# Side-chain replacements in a minibinder against a UPF0033 domain-containing protein

The target was a UPF0033 domain-containing protein from unclassified Candidatus Rokubacteria.

Target sequence: MPLGTDRKIDCLGLFCPVPILRVRDAMRQMQPGQVLEMISDDPASPADMQGWAARSGHELLEIDRTGAAFRFVVRKSR

Starting binder sequence: DDEDEAEREWFREAEDLLDELEDLFEKAREGRPTREEVLEAIERIERRLAKLLEKARHFSPRARRRARRLWRRFFEVLDAIDLLAERRD

A model of the two together, with the target as the first chain:
Amino acid sequence: MPLGTDRKIDCLGLFCPVPILRVRDAMRQMQPGQVLEMISDDPASPADMQGWAARSGHELLEIDRTGAAFRFVVRKSR
Amino acid sequence: DDEDEAEREWFREAEDLLDELEDLFEKAREGRPTREEVLEAIERIERRLAKLLEKARHFSPRARRRARRLWRRFFEVLDAIDLLAERRD
Repeated sequence: MPLGTDRKIDCLGLFCPVPILRVRDAMRQMQPGQVLEMISDDPASPADMQGWAARSGHELLEIDRTGAAFRFVVRKSR
Repeated sequence: DDEDEAEREWFREAEDLLDELEDLFEKAREGRPTREEVLEAIERIERRLAKLLEKARHFSPRARRRARRLWRRFFEVLDAIDLLAERRD
């Protein structure tokens, strides 16, 4: 049962562009309106996720930083 | 020198993969392949990219910066194909 997110993917230890590939794959399996959470410790991920969200039209709702890790929350728009 | 050759071969493979993706984009824009065929081709290309990226895991910071510029173009094309495939639905 989701607690505010419908899919979570763990990308710790993965580097650009692997987290984006994982997000793209998860989005294909989701329905519009559903929410994905992705965790990454790659310094490139914030820029990559912002660029991907802008190009794809999905909504990047949150970027949170906890220590060296980043938490991204994205709602599928289509 | 062996490092330089491995790097050149990697970039050659990466550029070939990008050319294949750009060709898929042109075909999709023209409407020739079905939506399902486009999505299957994207998945095959993404799997090949993942394998290629694994080979580059130990590349120097300079090589990784160069690769990042190349695959940013890759993602721009890939995201555009996704939008085309969805609109044909």

All structures and changes in binding described here came from computation, and none was measured.

## 1. A63V/W71F

The binder replacements A63V/W71F left predicted binding essentially unchanged, so the starting design remained the parent, the best design so far. Both lay in helix 3, where position 63 made no steady target contact. Phenylalanine at 71 packed against target P17 as tryptophan had, suggesting that the smaller ring sufficed to cover the proline.

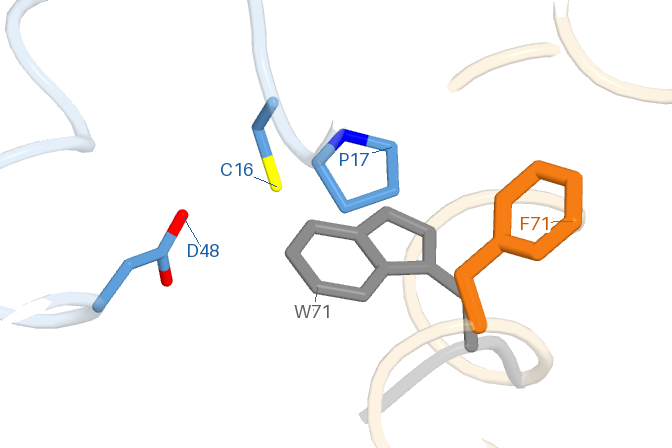
W71F beside target C16, P17 and D48, with the old side chain in gray, the new one in orange and target residues in blue. Dashes in these pictures mark polar contacts in a single prediction; only those that persist from model to model count as bonds in the text.

## 2. E76D/L78F/E86Q

E76D/L78F/E86Q was predicted to weaken binding greatly. In the parent's helix 3, E76 lay against target R55, L78 lay against target R24, and E86 formed a salt bridge with target R78. Shortening one acid, enlarging the leucine and neutralizing the other acid could each have disturbed an arginine contact, but the mutant could not be placed reliably on the target.

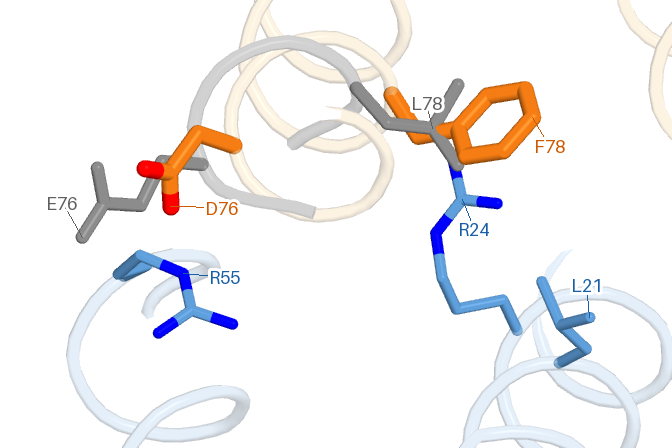
L78F and E76D with target L21, R24 and R55.

## 3. E9R/R68K

The predicted effect of E9R/R68K was neutral, and the parent was kept. Position 9, in helix 1, did not engage the target. Lysine at 68 gave up the arginine's packing against target C16, which suggested that this contact contributed little.

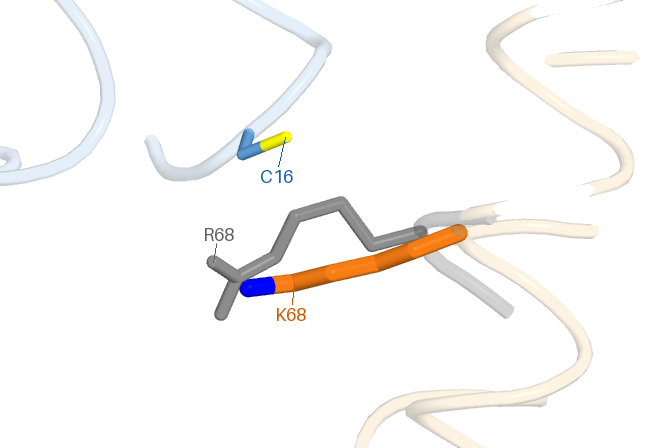
R68K beside target C16.

## 4. L53I/E86D

L53I/E86D was a better predicted binder and became the parent. In helix 2, L53 had rested on target P17, whereas isoleucine reached both P17 and L21. The shorter acid at 86 only grazed target R78, losing the salt bridge in this model. Broader hydrophobic packing may have outweighed that loss, although neither replacement was tested alone.

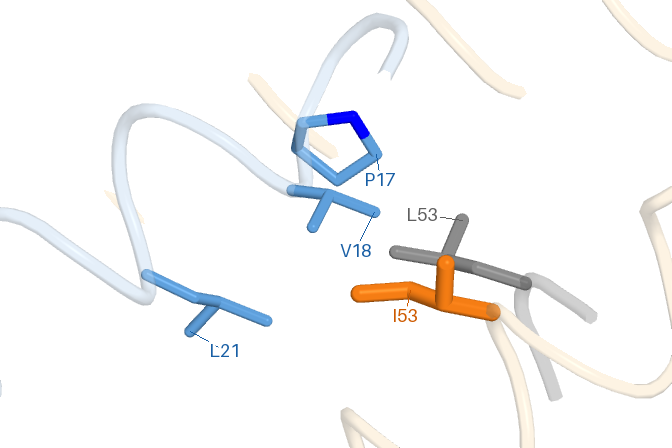
L53I with target P17, V18 and L21.

## 5. D82G/L83S

D82G/L83S was computed to be highly unfavorable and yielded no dependable model of the complex. In the parent, D82 formed a salt bridge with target R24, while L83 lightly touched target R55 and S56. The mutant lacked both the charge and the hydrophobic side chain, and adjacent glycine and serine residues may also have loosened the end of helix 3.

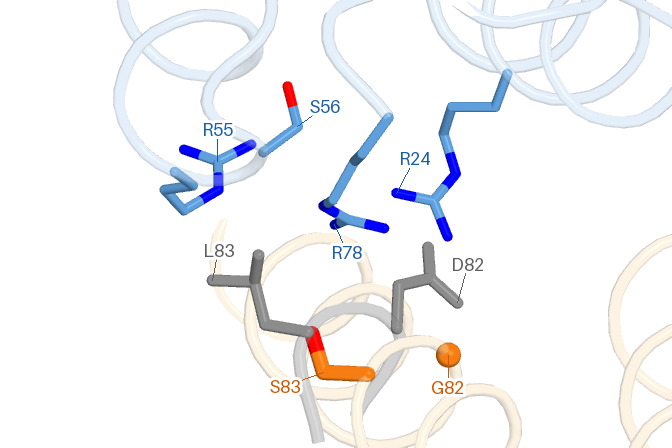
D82G and L83S with target R24, R55, S56 and R78.

## 6. E46H/R57Q/D79E

E46H/R57Q/D79E was predicted to destabilize the complex. In helix 2, histidine at 46 exchanged salt bridges to target R24 and R28 for packing on those residues and D25, with a hydrogen bond to D25. Position 57 moved from target F15 to L14. In helix 3, the longer acid at 79 kept its bridge to target R55 but lost R24.

Elsewhere, binder I53 left target P17, binder E43 paired with target R28, and binder W71 reached target V18 and L21. The new contacts apparently did not compensate, perhaps because target R24 had lost acidic partners on both helices.

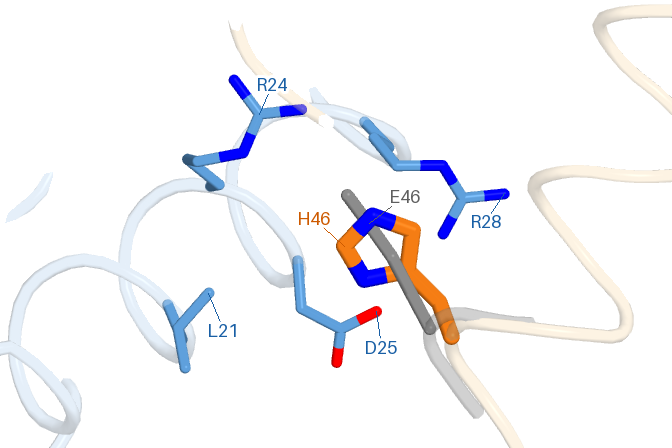
E46H with target L21, R24, D25 and R28, the parent superimposed on the mutant's pose.

## 7. E46A/L83I

E46A/L83I was a much poorer predicted binder, with no well-defined position on the target. Alanine could not supply the salt bridges from binder E46 to target R24 and R28. Since L83 had made only glancing contact, the missing acid seemed the likelier cause, though an effect of the isoleucine could not be excluded.

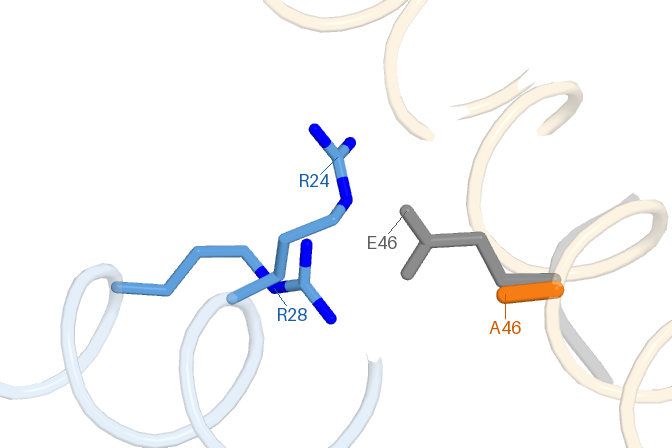
E46A with target R24 and R28, the mutant superimposed on the parent's pose.

## 8. D79Y/L83E

The predicted effect of D79Y/L83E was strongly negative, and the binding mode was uncertain. Binder D79 had bridged target R24 and R55, a role that a bulky, neutral tyrosine could not fill. A new acid one helical turn away, at 83, evidently did not rescue the mutant and may have carried its own cost.

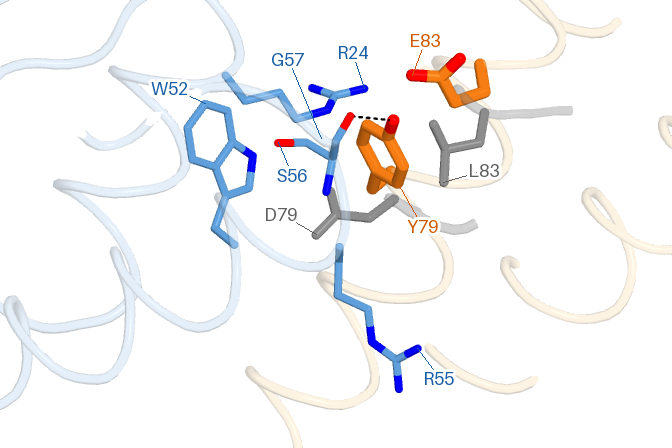
D79Y and L83E with target R24, W52, R55, S56 and G57.

## 9. A50T/R64V

A50T/R64V was predicted to destabilize the complex severely, leaving no trustworthy bound structure. In the parent, A50 only brushed target L21 and R64 had no steady partner, so the contacts did not explain the result. Both new residues were β-branched and might have been poorly accommodated in helices 2 and 3.

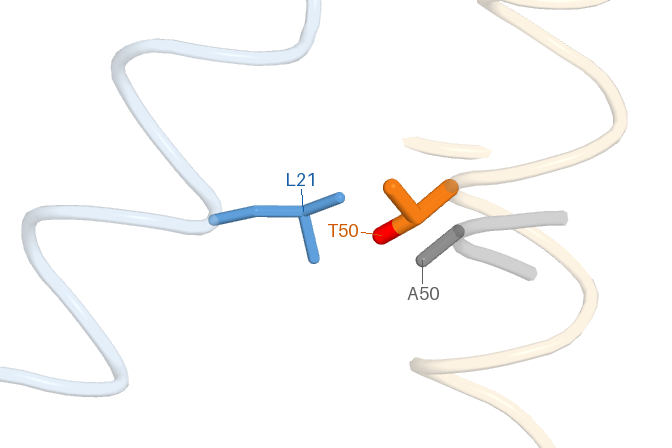
A50T beside target L21, the mutant superimposed on the parent's pose.

## 10. A6E/R68K

A6E/R68K was predicted to strengthen binding, and both replacements were carried forward. Position 6, in helix 1, stayed outside the interface, and K68 touched target C16 more lightly than arginine had. These contacts offered no explanation. As R68K had also appeared in the neutral mutant 3, the added negative charge at 6 may have suited the arginine-rich target site, but the two mutants had different parents.

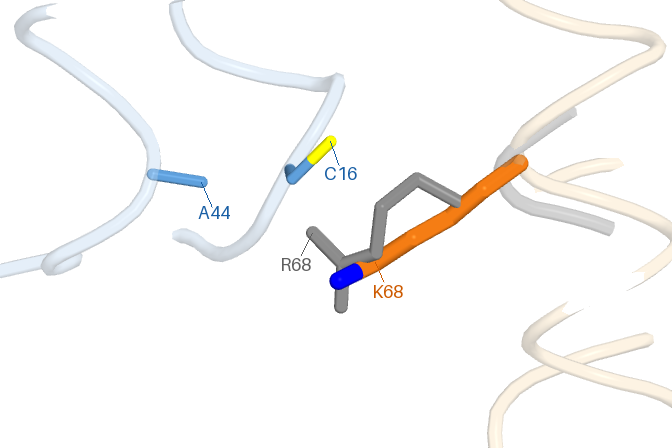
R68K with target C16 and A44.

## 11. E76F/L78G

E76F/L78G was computed to be very unfavorable and could not be positioned with confidence. The parent's E76 and L78 had packed against target R55 and R24, respectively. Phenylalanine removed an acid beside an arginine, while glycine removed a packing surface and probably made helix 3 more flexible. As in mutant 2, the two positions changed together and could not be judged separately.

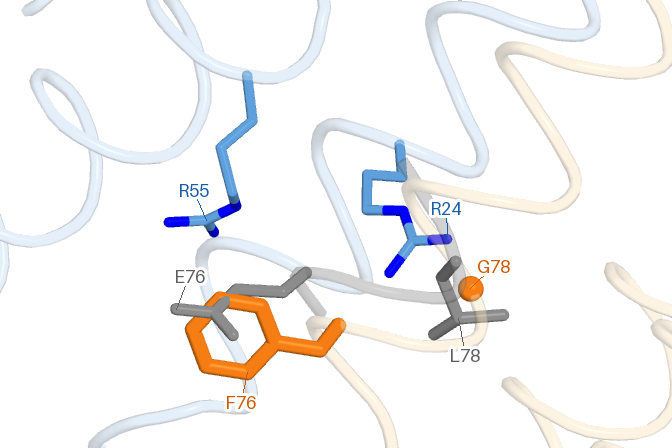
E76F and L78G with target R24 and R55.

## 12. E43L/L49N

E43L/L49N, in helix 2, was a poorer predicted binder. Leucine at 43 abolished the parent's salt bridge to target R28, while position 49 remained in marginal contact with target L21. Binder E46, R57 and F75 also lost their packing on target L21, F15 and R24, respectively. Both the missing charge and a polar asparagine in a formerly hydrophobic position could have unsettled the interface.

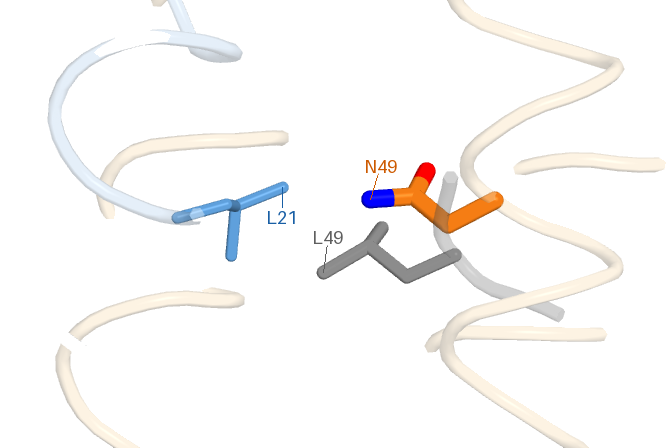
L49N beside target L21.

## 13. R44D/W71F/R72D

R44D/W71F/R72D was predicted to stabilize the complex and became the parent. F71 preserved the packing on target P17, and neither position 44 in helix 2 nor 72 in helix 3 held a steady contact before or after. Given the neutral result of mutant 1, which included W71F, the charge reversals may have improved long-range attraction to the target's arginines, although no mutant isolated them.

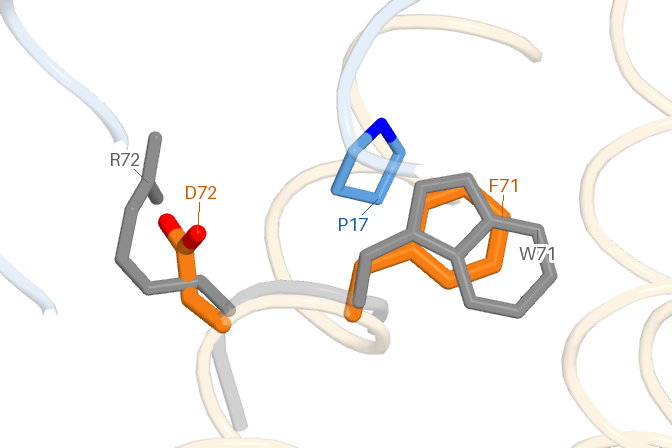
W71F and R72D with target P17.

## 14. R32E/A50L

The predicted effect of R32E/A50L was positive, and both replacements were retained. Where alanine at 50 had scarcely reached target L21, leucine packed against both V18 and L21. Unlike the threonine in mutant 9, leucine favors helices, and it plausibly filled spare room over this hydrophobic patch. R32E, in a loop, made no steady contact but could have contributed through its charge.

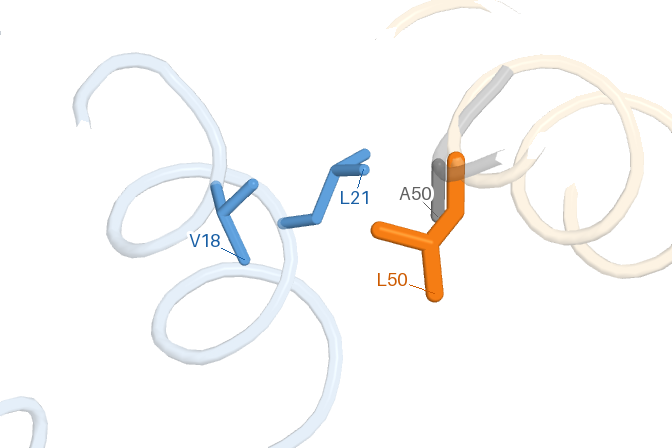
A50L with target V18 and L21.

## 15. K27A/I42V/F75I

K27A/I42V/F75I was predicted to weaken binding sharply. In helix 3, F75 had spanned target P17, I20, L21 and R24. Isoleucine kept the hydrophobic partners but lost R24, whose flat, charged group can interact favorably with an aromatic ring. Position 27 had no target contact, and V42 lost a faint one with target R28.

Binder E43, E46 and L50 also lost contacts with target R28, L21 and V18, respectively. New packing by binder L49, I53 and K68 apparently did not offset these changes.

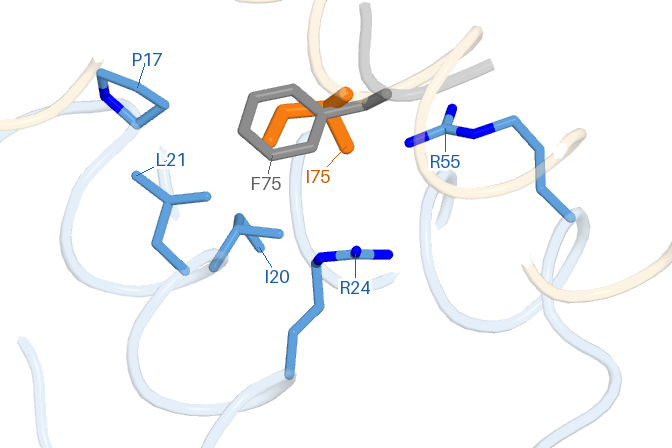
F75I with target P17, I20, L21, R24 and R55.

## 16. E13D/F75I

E13D/F75I was a far poorer predicted binder. Isoleucine at 75 again failed to reach target R24, and the bridge from binder E43 to target R28 again disappeared. Binder I53 gained target V18, and binder K68 gained target C16 and a salt bridge to D48. Because E13D was a conservative replacement outside the interface, the repeated result pointed to loss of the phenylalanine as the main cause.

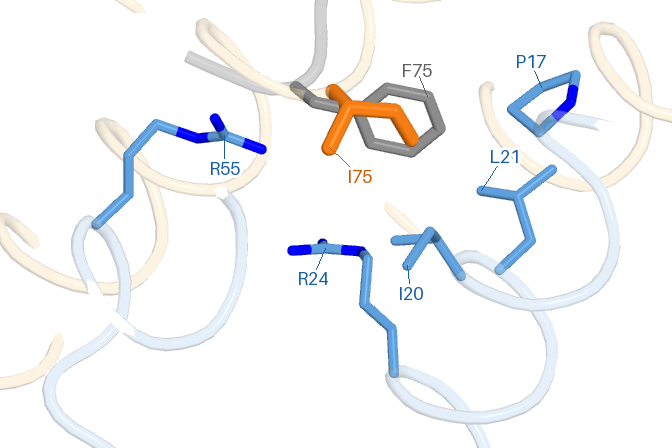
F75I among target P17, I20, L21, R24 and R55.

## 17. I42V/F59G

I42V/F59G was computed to be strongly unfavorable. Position 42 still skimmed target R24 and R28, and loop position 59 made no steady contact, so direct interactions explained little. The bridge from binder E43 to target R28 was nevertheless lost. The smaller side chains may have impaired the binder's own packing and hence the placement of helix 2.

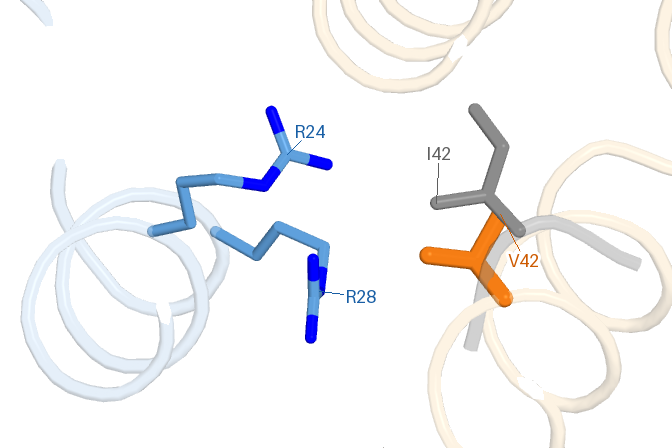
I42V with target R24 and R28.

## 18. E43R/D86L

E43R/D86L was predicted to weaken binding. Arginine at 43 formed a salt bridge with target D25 but placed a positive charge near target R28, the glutamate's former partner. Leucine at 86 packed against target R78, with which D86 had formed a salt bridge in this parent. Either lost acid–arginine pair could have contributed.

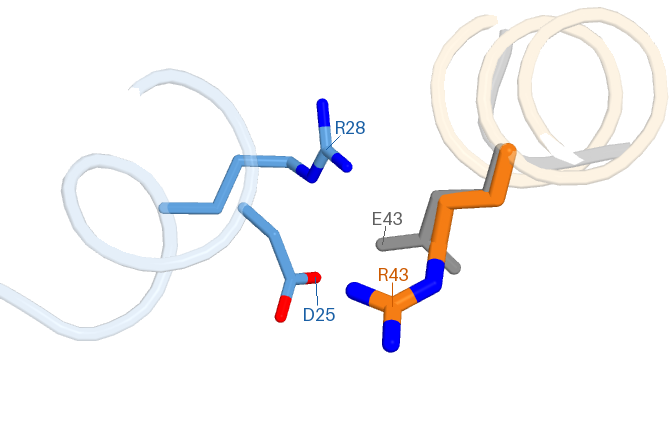
E43R with target D25 and R28.

## The final design and the target's preferences

Mutant 14 was the best design overall and a far better predicted binder than the starting sequence. It carried A6E/R32E/R44D/A50L/L53I/R68K/W71F/R72D/E86D, and its interface was modelled with confidence.

Final binder sequence: DDEDEEEREWFREAEDLLDELEDLFEKAREGEPTREEVLEAIEDIERRLLKLIEKARHFSPRARRRAKRLFDRFFEVLDAIDLLADRRD

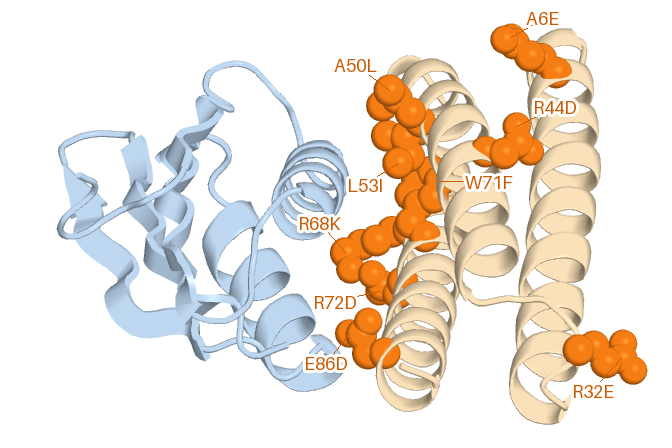
The final complex, with the target in pale blue, the binder in pale orange and side chains that differ from the start as orange spheres.

The predictions favored a hydrophobic center presented by binder helices 2 and 3. Aromatic F75 covered target P17, I20, L21 and R24. Around it, aliphatic L50 met target V18 and L21, I53 met target F15 and P17, and R57 also rested on F15. Either phenylalanine or tryptophan at 71 served against target P17.

Beside this center, the predictions favored acids facing the target's arginines: binder E43 with R28, E46 with R24 and R28, D79 with R24 and R55, D82 with R24, and D86 with R78. Binder E76, L78 and L83 added packing against target R55, R24 and R78, respectively. Extra negative charge outside the interface also accompanied several predicted gains.

The predictions disfavored mutants that removed the arginine-facing acids, replaced F75 with isoleucine, introduced glycine into helix 3, or trimmed hydrophobic residues that may support the fold. Since the replacements were always made in groups, these preferences remained inferences at the level of single positions.